User: The target is the surface antigen domain-containing protein from Cupriavidus.

Target sequence: MLAGIVLASFAAGAQAQGNFGFLSDTPLSHLSTEDLSRLEAEVYRVRDEERDAKVTHWKSQTSMPIVEANVTPRTLRRKGTPCRRITVEMRGRGPVLILEPLYCRNAQNAWELQKIDF

Starting minibinder: MKRRKKMEEVEFSVTFKTKGKVYEGEATLEKDEDGNPEGVTIVFPELPPEDLEEFAEAMFDIFQKLYPNIESVRVERPDGSSVTIRKQ

Computed backbone of the complex, before any changes:
């Protein structure tokens, strides 16, 4: 005969939020300046070094709350020019934020010239 | 010091996913003469008109964090209605 302990849990996060909660509180808004620079550097490294479709996992070091990101490169052509679209999927507090900057080869055959830092 | 040179437009996607909803926007960056983003226009096709100003304020904060020199963000609905948030 066992007397079991039943734990009832309620997630406080299931309470109704106003329409505006997700807009003011995103994973990006919680990145420290140092972590934003680290993520930017990882985006450039992935653009330059990683094979298409390889998912790189990234995690903040100095941000509260913690932010995690998946960074994935994909190569495509725009009007005959080689480009890489970098999908940056950020998770943490608030909505999942996805940014997809596009970097194209310039006349010097170097990636970028698009000033989309991040 | 009259600057009339058109800045280069650059496209990318911005997507938010929350509670089973997806908010997907297309952004056009307007760069200054040094190549830094100075303005952004973002179209969100499923944005209700009553939420437009709050979305625009949130987008300004996001783009200001990405591009510290940003001067304005304009959020549009497909019908052309818009709100512009400017740096104070």
């Amino acid at each position: 005969m066992l007397a079991g302990i039943v734990l009832a849990s309620f997630a406080a996060g299931a309470q109704a939020q106003g329409n505006f909660g997700f807009l003011s509180d995103t994973p990006l808004s919680h990145l420290s300046t140092e972590d934003l620079s680290r993520l930017e550097a990882e985006v450039y490294r992935v653009r330059d070094e990683e094979r298409d479709a390889k998912v790189t996992h990234w995690k903040s070091q100095t941000s509260m709350p913690i932010v995690e990101a998946n960074v994935t490169p994909r190569t495509l052509r725009r009007k005959g020019t080689p480009c890489r679209r970098i999908t940056v999927e950020m998770r943490g507090r608030g909505p999942v934020l996805i940014l997809e900057p596009l970097y194209c080869r310039n006349a010097q055959n170097a990636w970028e010239l698009q000033k989309i830092d991040f | 010091m009259k600057r009339r040179k058109k800045m280069e437009e650059v496209e990318f996607s911005v997507t938010f996913k929350t509670k089973g909803k997806v908010y997907e926007g297309e952004a056009t960056l307007e760069k200054d003469e040094d190549g830094n983003p100075e303005g952004v226009t973002i179209v969100f096709p499923e944005l209700p008109p009553e939420d437009l100003e709050e979305f625009a304020e949130a987008m300004f904060d996001i783009f200001q964090k990405l591009y510290p020199n940003i001067e304005s963000v304009r959020v549009e609905r497909p019908d052309g209605s818009s709100v512009t948030i400017r740096k104070q």

Reply: None of these binders has been made or tested, so all structures and binding effects are predictions.

User: What happens when the binder takes Y23N and Y67T?

Reply: The mutant scores far below the starting design and cannot be placed reliably on the target. Binder Y23 originally rests against target F22, while binder Y67 has no steady partner. Losing that aromatic pairing may hurt, though the two mutations cannot be judged separately.

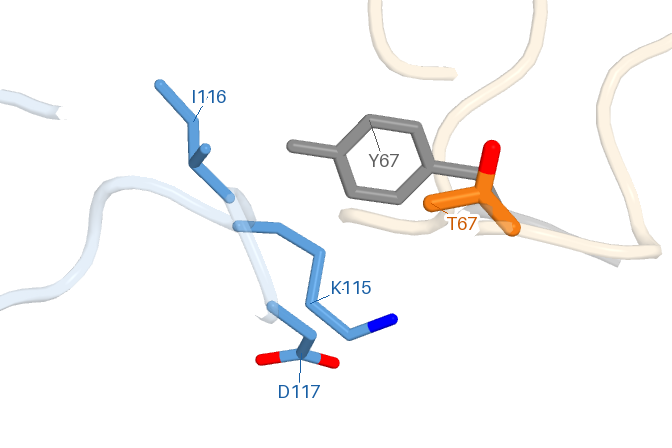
Binder Y67T, overlaid on the earlier pose, with the old side chain gray, the new one orange and target K115, I116 and D117 blue. Only one of the repeated predictions is pictured each time, with dashes for its possible hydrogen bonds; only those that persist from model to model count as bonds in the text.

User: How about F16L with T18V?

Reply: This pair scores below the start. In the binder's first strand, F16 lies against target P95 and L97, and T18 grazes that proline. Leucine may fill the space less well than a ring, but the mutant's position is too uncertain to tell.

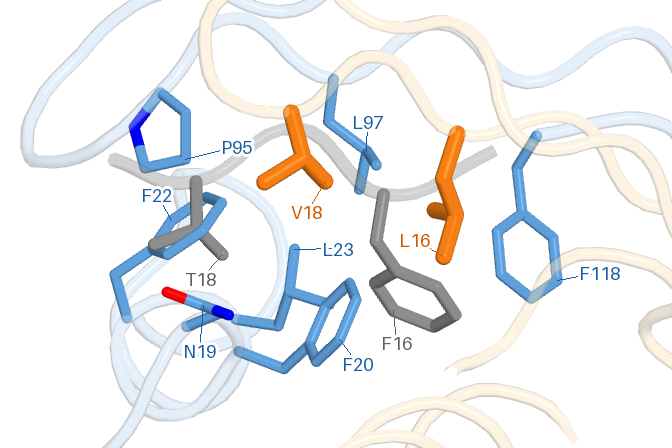
Binder F16L and T18V with target F22, L23, P95 and L97.

User: And V14Y with I62Y?

Reply: It scores far below the start, with no dependable binding arrangement. Binder V14 and I62 normally touch target L99 and L28, respectively. Tyrosines are larger and carry polar hydroxyls, so either could crowd these leucine contacts.

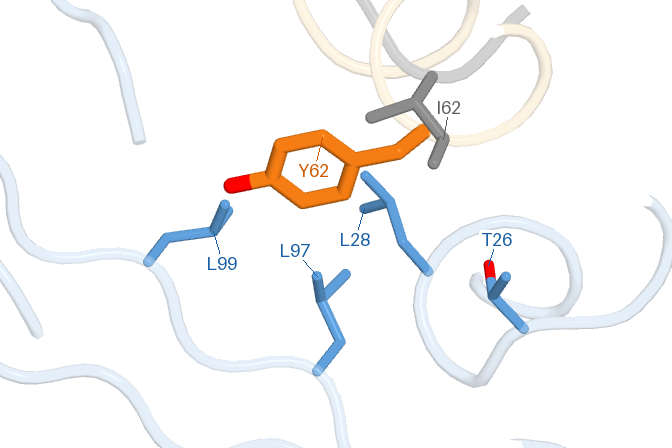
Binder I62Y on the earlier pose, with target T26, L28, L97 and L99.

User: What do L29S and N36E do?

Reply: Together they score below the start and leave the pose uncertain. Neither original residue steadily touches the target, so the contacts do not explain the drop.

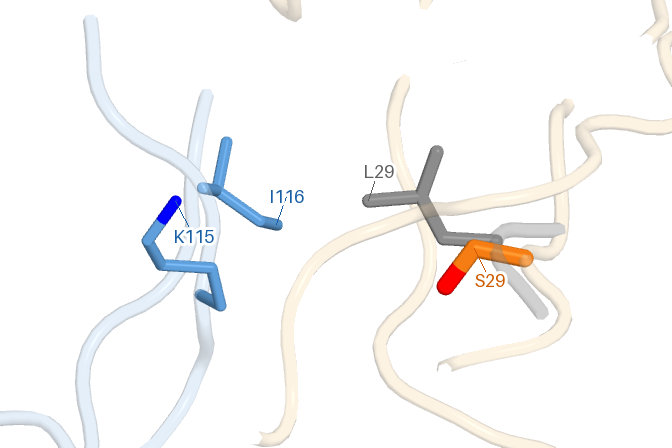
Binder L29S on the earlier pose, with target K115 and I116.

User: What about V10T and K19D?

Reply: This mutant scores above the start and becomes the best design so far, so both mutations carry forward. Binder V10 sits against target Q114, whereas the threonine only brushes target Q114 and K115. Binder position 19 has no steady contact before or after. These small differences offer no clear reason for the gain.

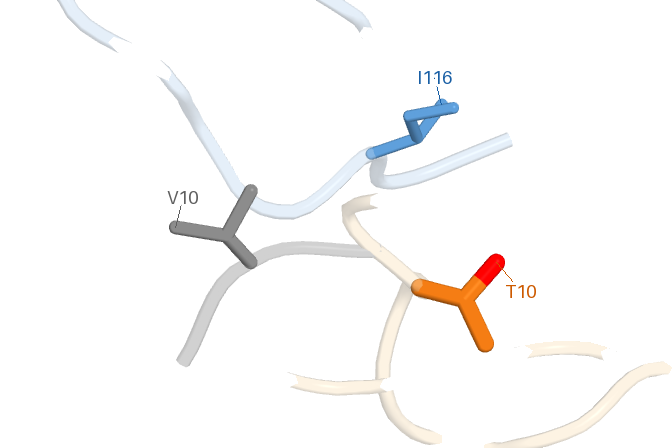
Binder V10T near target I116, with the old binder overlaid on the new pose.

User: How does adding K5Q and L66F go?

Reply: The result scores far below the best design so far and has no trustworthy pose. Binder K5 lacks a steady partner, but L66 meets target L28 and L99. A rigid phenyl ring may fit poorly against those leucines.

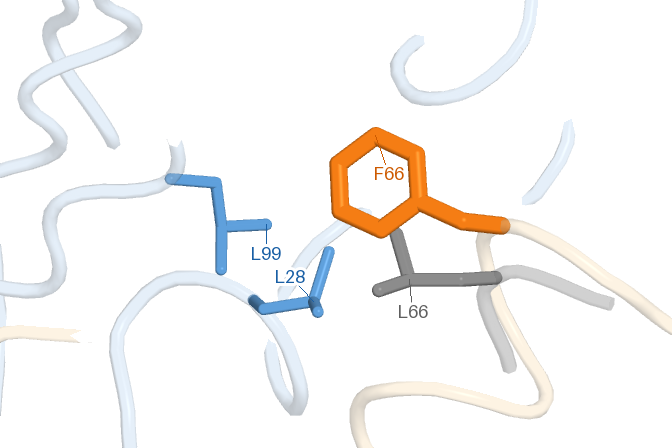
Binder L66F with target L28 and L99.

User: What comes of K17R with M59Q?

Reply: They score far below the best design so far, and the binder's placement is unresolved. Binder K17 forms a backbone hydrogen bond with target V96 and leans on target I98, while binder M59 touches target L23. Arginine could keep the backbone bond, so I suspect the polar glutamine beside a leucine, though neither mutation is isolated.

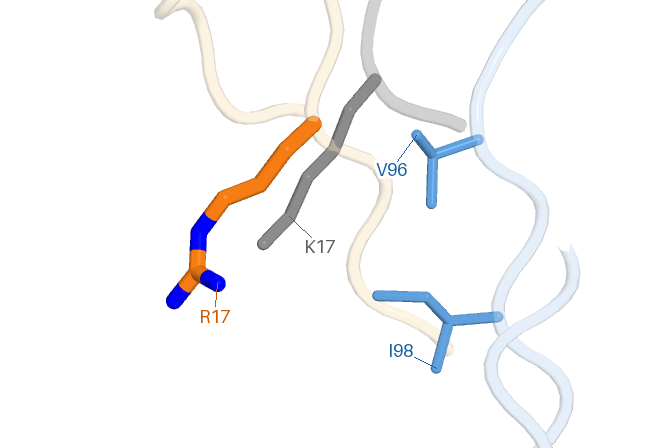
Binder K17R on the earlier pose, with target V96 and I98.

User: And F12Q plus M59I?

Reply: That also scores far below the best design so far. Binder F12 covers target L99 and P101, and binder M59 reaches target L23. Glutamine gives up nonpolar surface and isoleucine shortens the reach, either of which might matter, but there is no reliable pose to inspect.

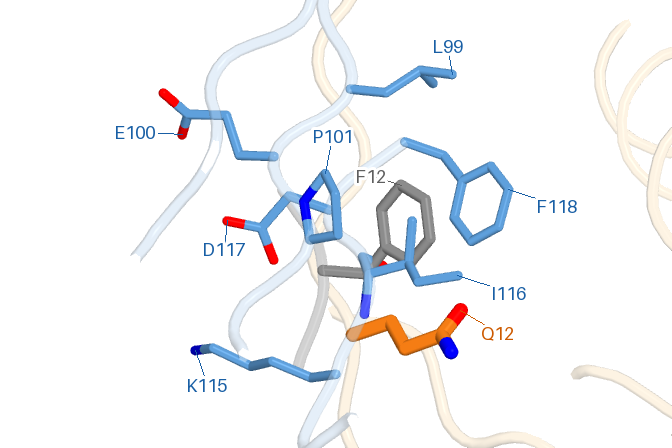
Binder F12Q with target L99, E100 and P101.

User: How do K31L and A58D fare?

Reply: They score below the best design so far. Binder K31's hydrogen bond to the backbone of target L113 disappears. Binder D58 touches target L23 as the alanine does, but puts a charge against a nonpolar side chain. Binder E54 also loses its contact with target F20 and its hydrogen bond to the target's G21 backbone. These costs seem to outweigh a new contact between binder F16 and target F22.

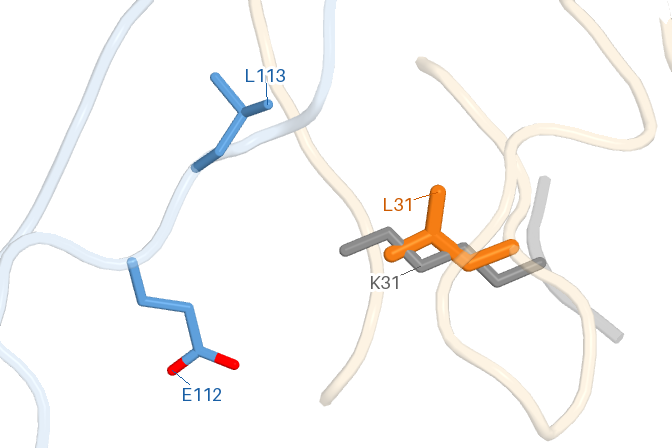
Binder K31L with target E112 and L113.

User: What about K17E and L66M?

Reply: The mutant scores far below the best design so far, without a credible pose. K17E reverses a charge beside target I98, and L66M replaces the branched side chain against target L28 and L99 with a more flexible one. Either could be responsible.

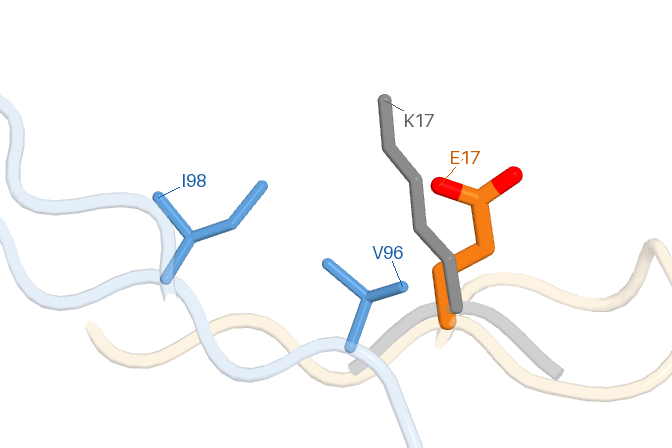
Binder K17E with target V96 and I98.

User: Suppose L66M comes with F16L instead?

Reply: This combination scores far below the best design so far. Binder L16 keeps target P95 and L97 but loses L23, while binder M66 keeps target L28 but loses L99. The binder shifts, separating its F12 from target P101 and its Y23 from target F22, and breaking its S13 backbone bond to target E100. The original side chains may help hold the strand in alignment.

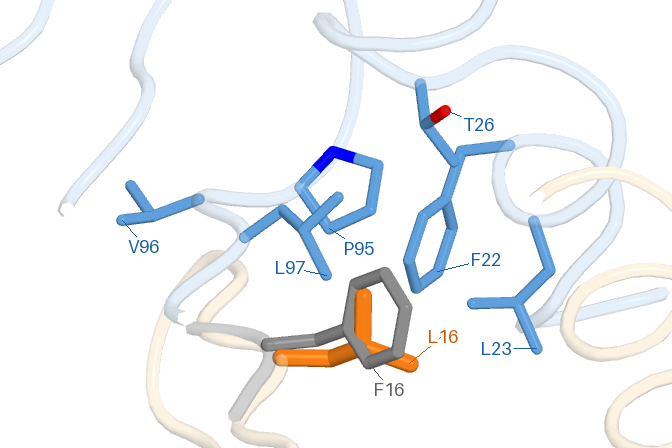
Binder F16L with target L23, P95 and L97.

User: What is the effect of E9A and F55Y?

Reply: The pair scores above the best design so far, and both mutations are kept. Binder position 9 trades a salt bridge with target R78 for a contact with target Y103. Binder Y55 retains the phenylalanine's partners, target F20 and L23. The pose shifts, bringing binder F16 against target F22 and binder F44 against target F20, while binder E54 gains a hydrogen bond to the backbone of target N19. Fuller coverage of those target rings may more than repay the lost salt bridge.

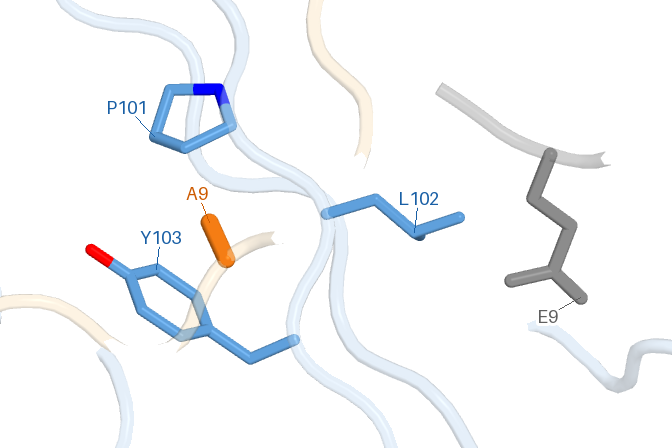
Binder E9A near target P101, L102 and Y103, with the old binder overlaid on the new pose.

User: From there, what do E8H and D51S do?

Reply: They score far below the best design so far, and the placement becomes doubtful. Binder E8 only skims target Y103, but binder D51 hydrogen-bonds to target N19 and nestles against it and neighboring F20. Serine, shorter and uncharged, may not maintain those contacts.

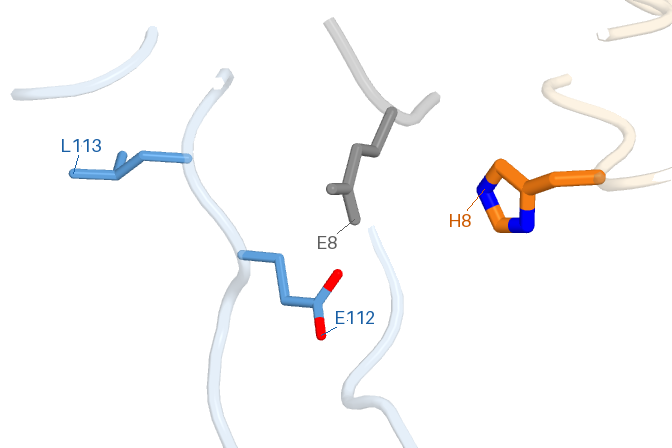
Binder E8H on the earlier pose, with target E112 and L113.

User: And E8S with F16L?

Reply: This one scores far below the best design so far. Binder position 8 loses its faint touch on target Y103. Binder F16 now spans target F22, L23, T26, P95 and L97, of which leucine retains only L23 and L97. The pose also moves, parting binder F44 from target F20.

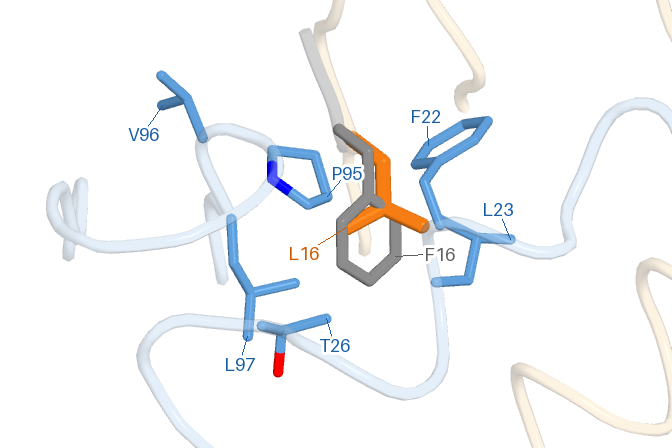
Binder F16L with target F22, L23, T26, P95 and L97.

User: What if F16L is paired with R3E?

Reply: It scores below the best design so far. Binder position 3 has no steady contact in either form, and L16 keeps only target P95 and L97. In the shifted pose, binder I62 gains target L97, but binder Y23, F44 and L47 all leave target F20. Every F16L pairing scores lower, suggesting that leucine is too small to bridge the target's helix and strand as fully as phenylalanine.

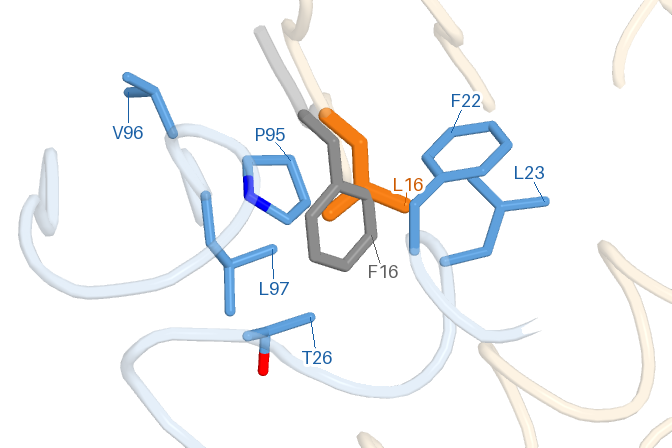
Binder F16L among target F22, L23, P95 and L97.

User: How about F16Y and E54T?

Reply: These score far below the best design so far, leaving no convincing pose. Tyrosine adds a hydroxyl to the largely nonpolar surroundings of binder F16. Binder E54 hydrogen-bonds to the target backbone at N19, F20 and G21, which a short, neutral threonine probably cannot match.

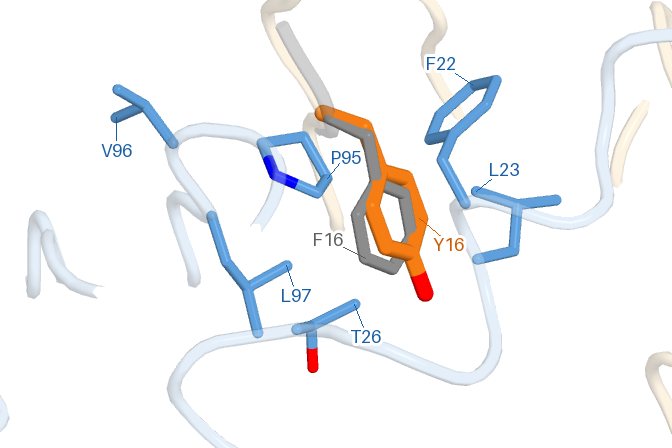
Binder F16Y with target F22, L23, T26, P95 and L97.

User: And F16Y alongside A58L?

Reply: Again the mutant scores far below the best design so far, and its pose is unreliable. Binder A58 already touches target L23 with just a methyl group, so leucine may crowd it. The tyrosine hydroxyl remains another possible cause.

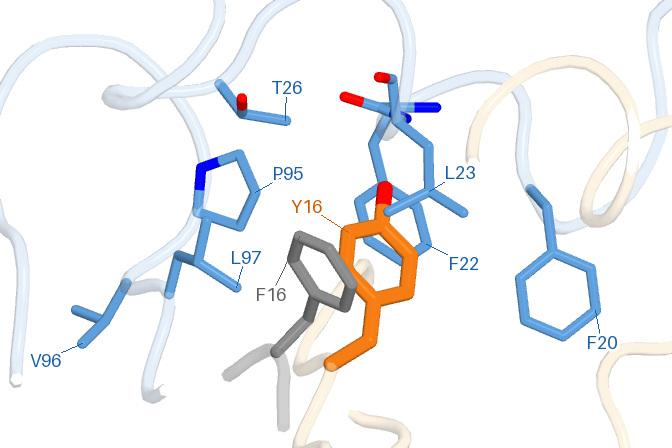
Binder F16Y on the earlier pose, with target F20, F22, L23, P95 and L97.

User: What about F16W with L66M?

Reply: It scores far below the best design so far and cannot be positioned with confidence. Tryptophan may be too bulky for the space bordered by target F22, L23, P95 and L97. However, L66M, facing target L28 and L99, also appears in other low-scoring mutants, so the cause is ambiguous.

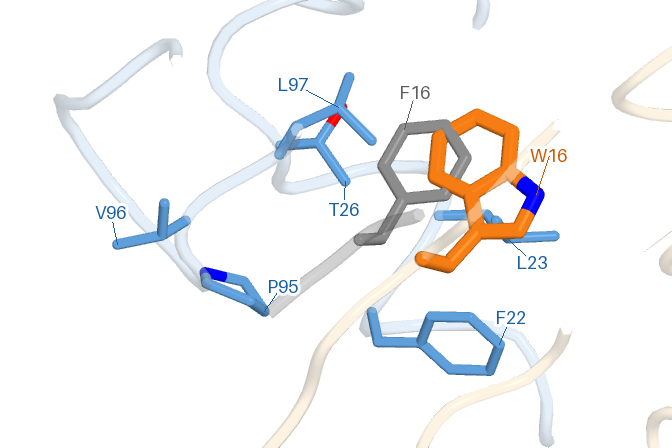
Binder F16W with target F22, L23, T26, P95 and L97.

User: What happens with F12M and S13G?

Reply: This mutant scores far above the best design so far, and both mutations stay. Where binder F12 touches only target P101 in the preceding pose, methionine lies along target L99, E100 and P101. Binder G13 gives up serine's side-chain hydrogen bond to target E100 but preserves the backbone one. Elsewhere, binder K65 gains hydrogen bonds to the target backbone at L28 and S29. A flexible side chain next to glycine may let the strand settle better, though the credit belongs to the pair.

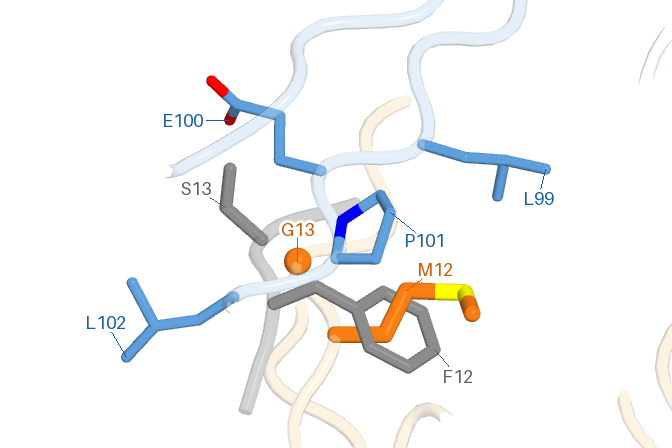
Binder F12M and S13G with target L99, E100, P101 and L102.

User: Which design is best overall?

Reply: The one carrying E9A, V10T, F12M, S13G, K19D and F55Y, which scores far above the start and has a confidently predicted interface.

Its sequence: MKRRKKMEATEMGVTFKTDGKVYEGEATLEKDEDGNPEGVTIVFPELPPEDLEEYAEAMFDIFQKLYPNIESVRVERPDGSSVTIRKQ

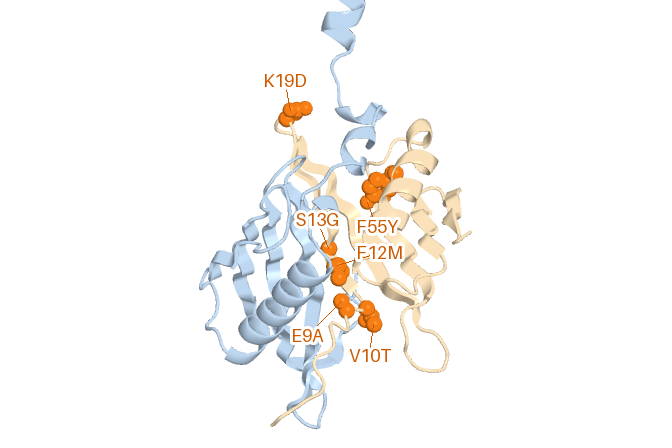
The final complex, with the target pale blue, the binder pale orange and side chains that differ from the start as orange spheres.

User: What does this target want from a binder?

Reply: The predictions favor a strand paired with the target's own, with backbone hydrogen bonds from binder E11, G13, T15 and K17 to target L102, E100, I98 and V96, respectively. Binder E11 adds a salt bridge to target R78, and nonpolar M12 and V14 on the binder cover target L99. Phenylalanine is favored at binder position 16, where it links target F22 and L23 with P95 and L97.

They also favor a nonpolar cradle for the target's helical residues. Binder Y23, F44, L47 and Y55 surround target F20, the binder's small A58 and flexible M59 meet target L23, and its branched I62 and L66 meet target L28. Long, charged side chains at binder E54 and K65 add hydrogen bonds to the target backbone.

Because the mutations come in pairs, the cautions are inferences. The predictions argue against leucine, tyrosine or tryptophan at binder position 16, rings at 14, 62 or 66, methionine at 66, bulk or charge at 58, polar amides at 12, 23 or 59, and short neutral replacements for D51 or E54.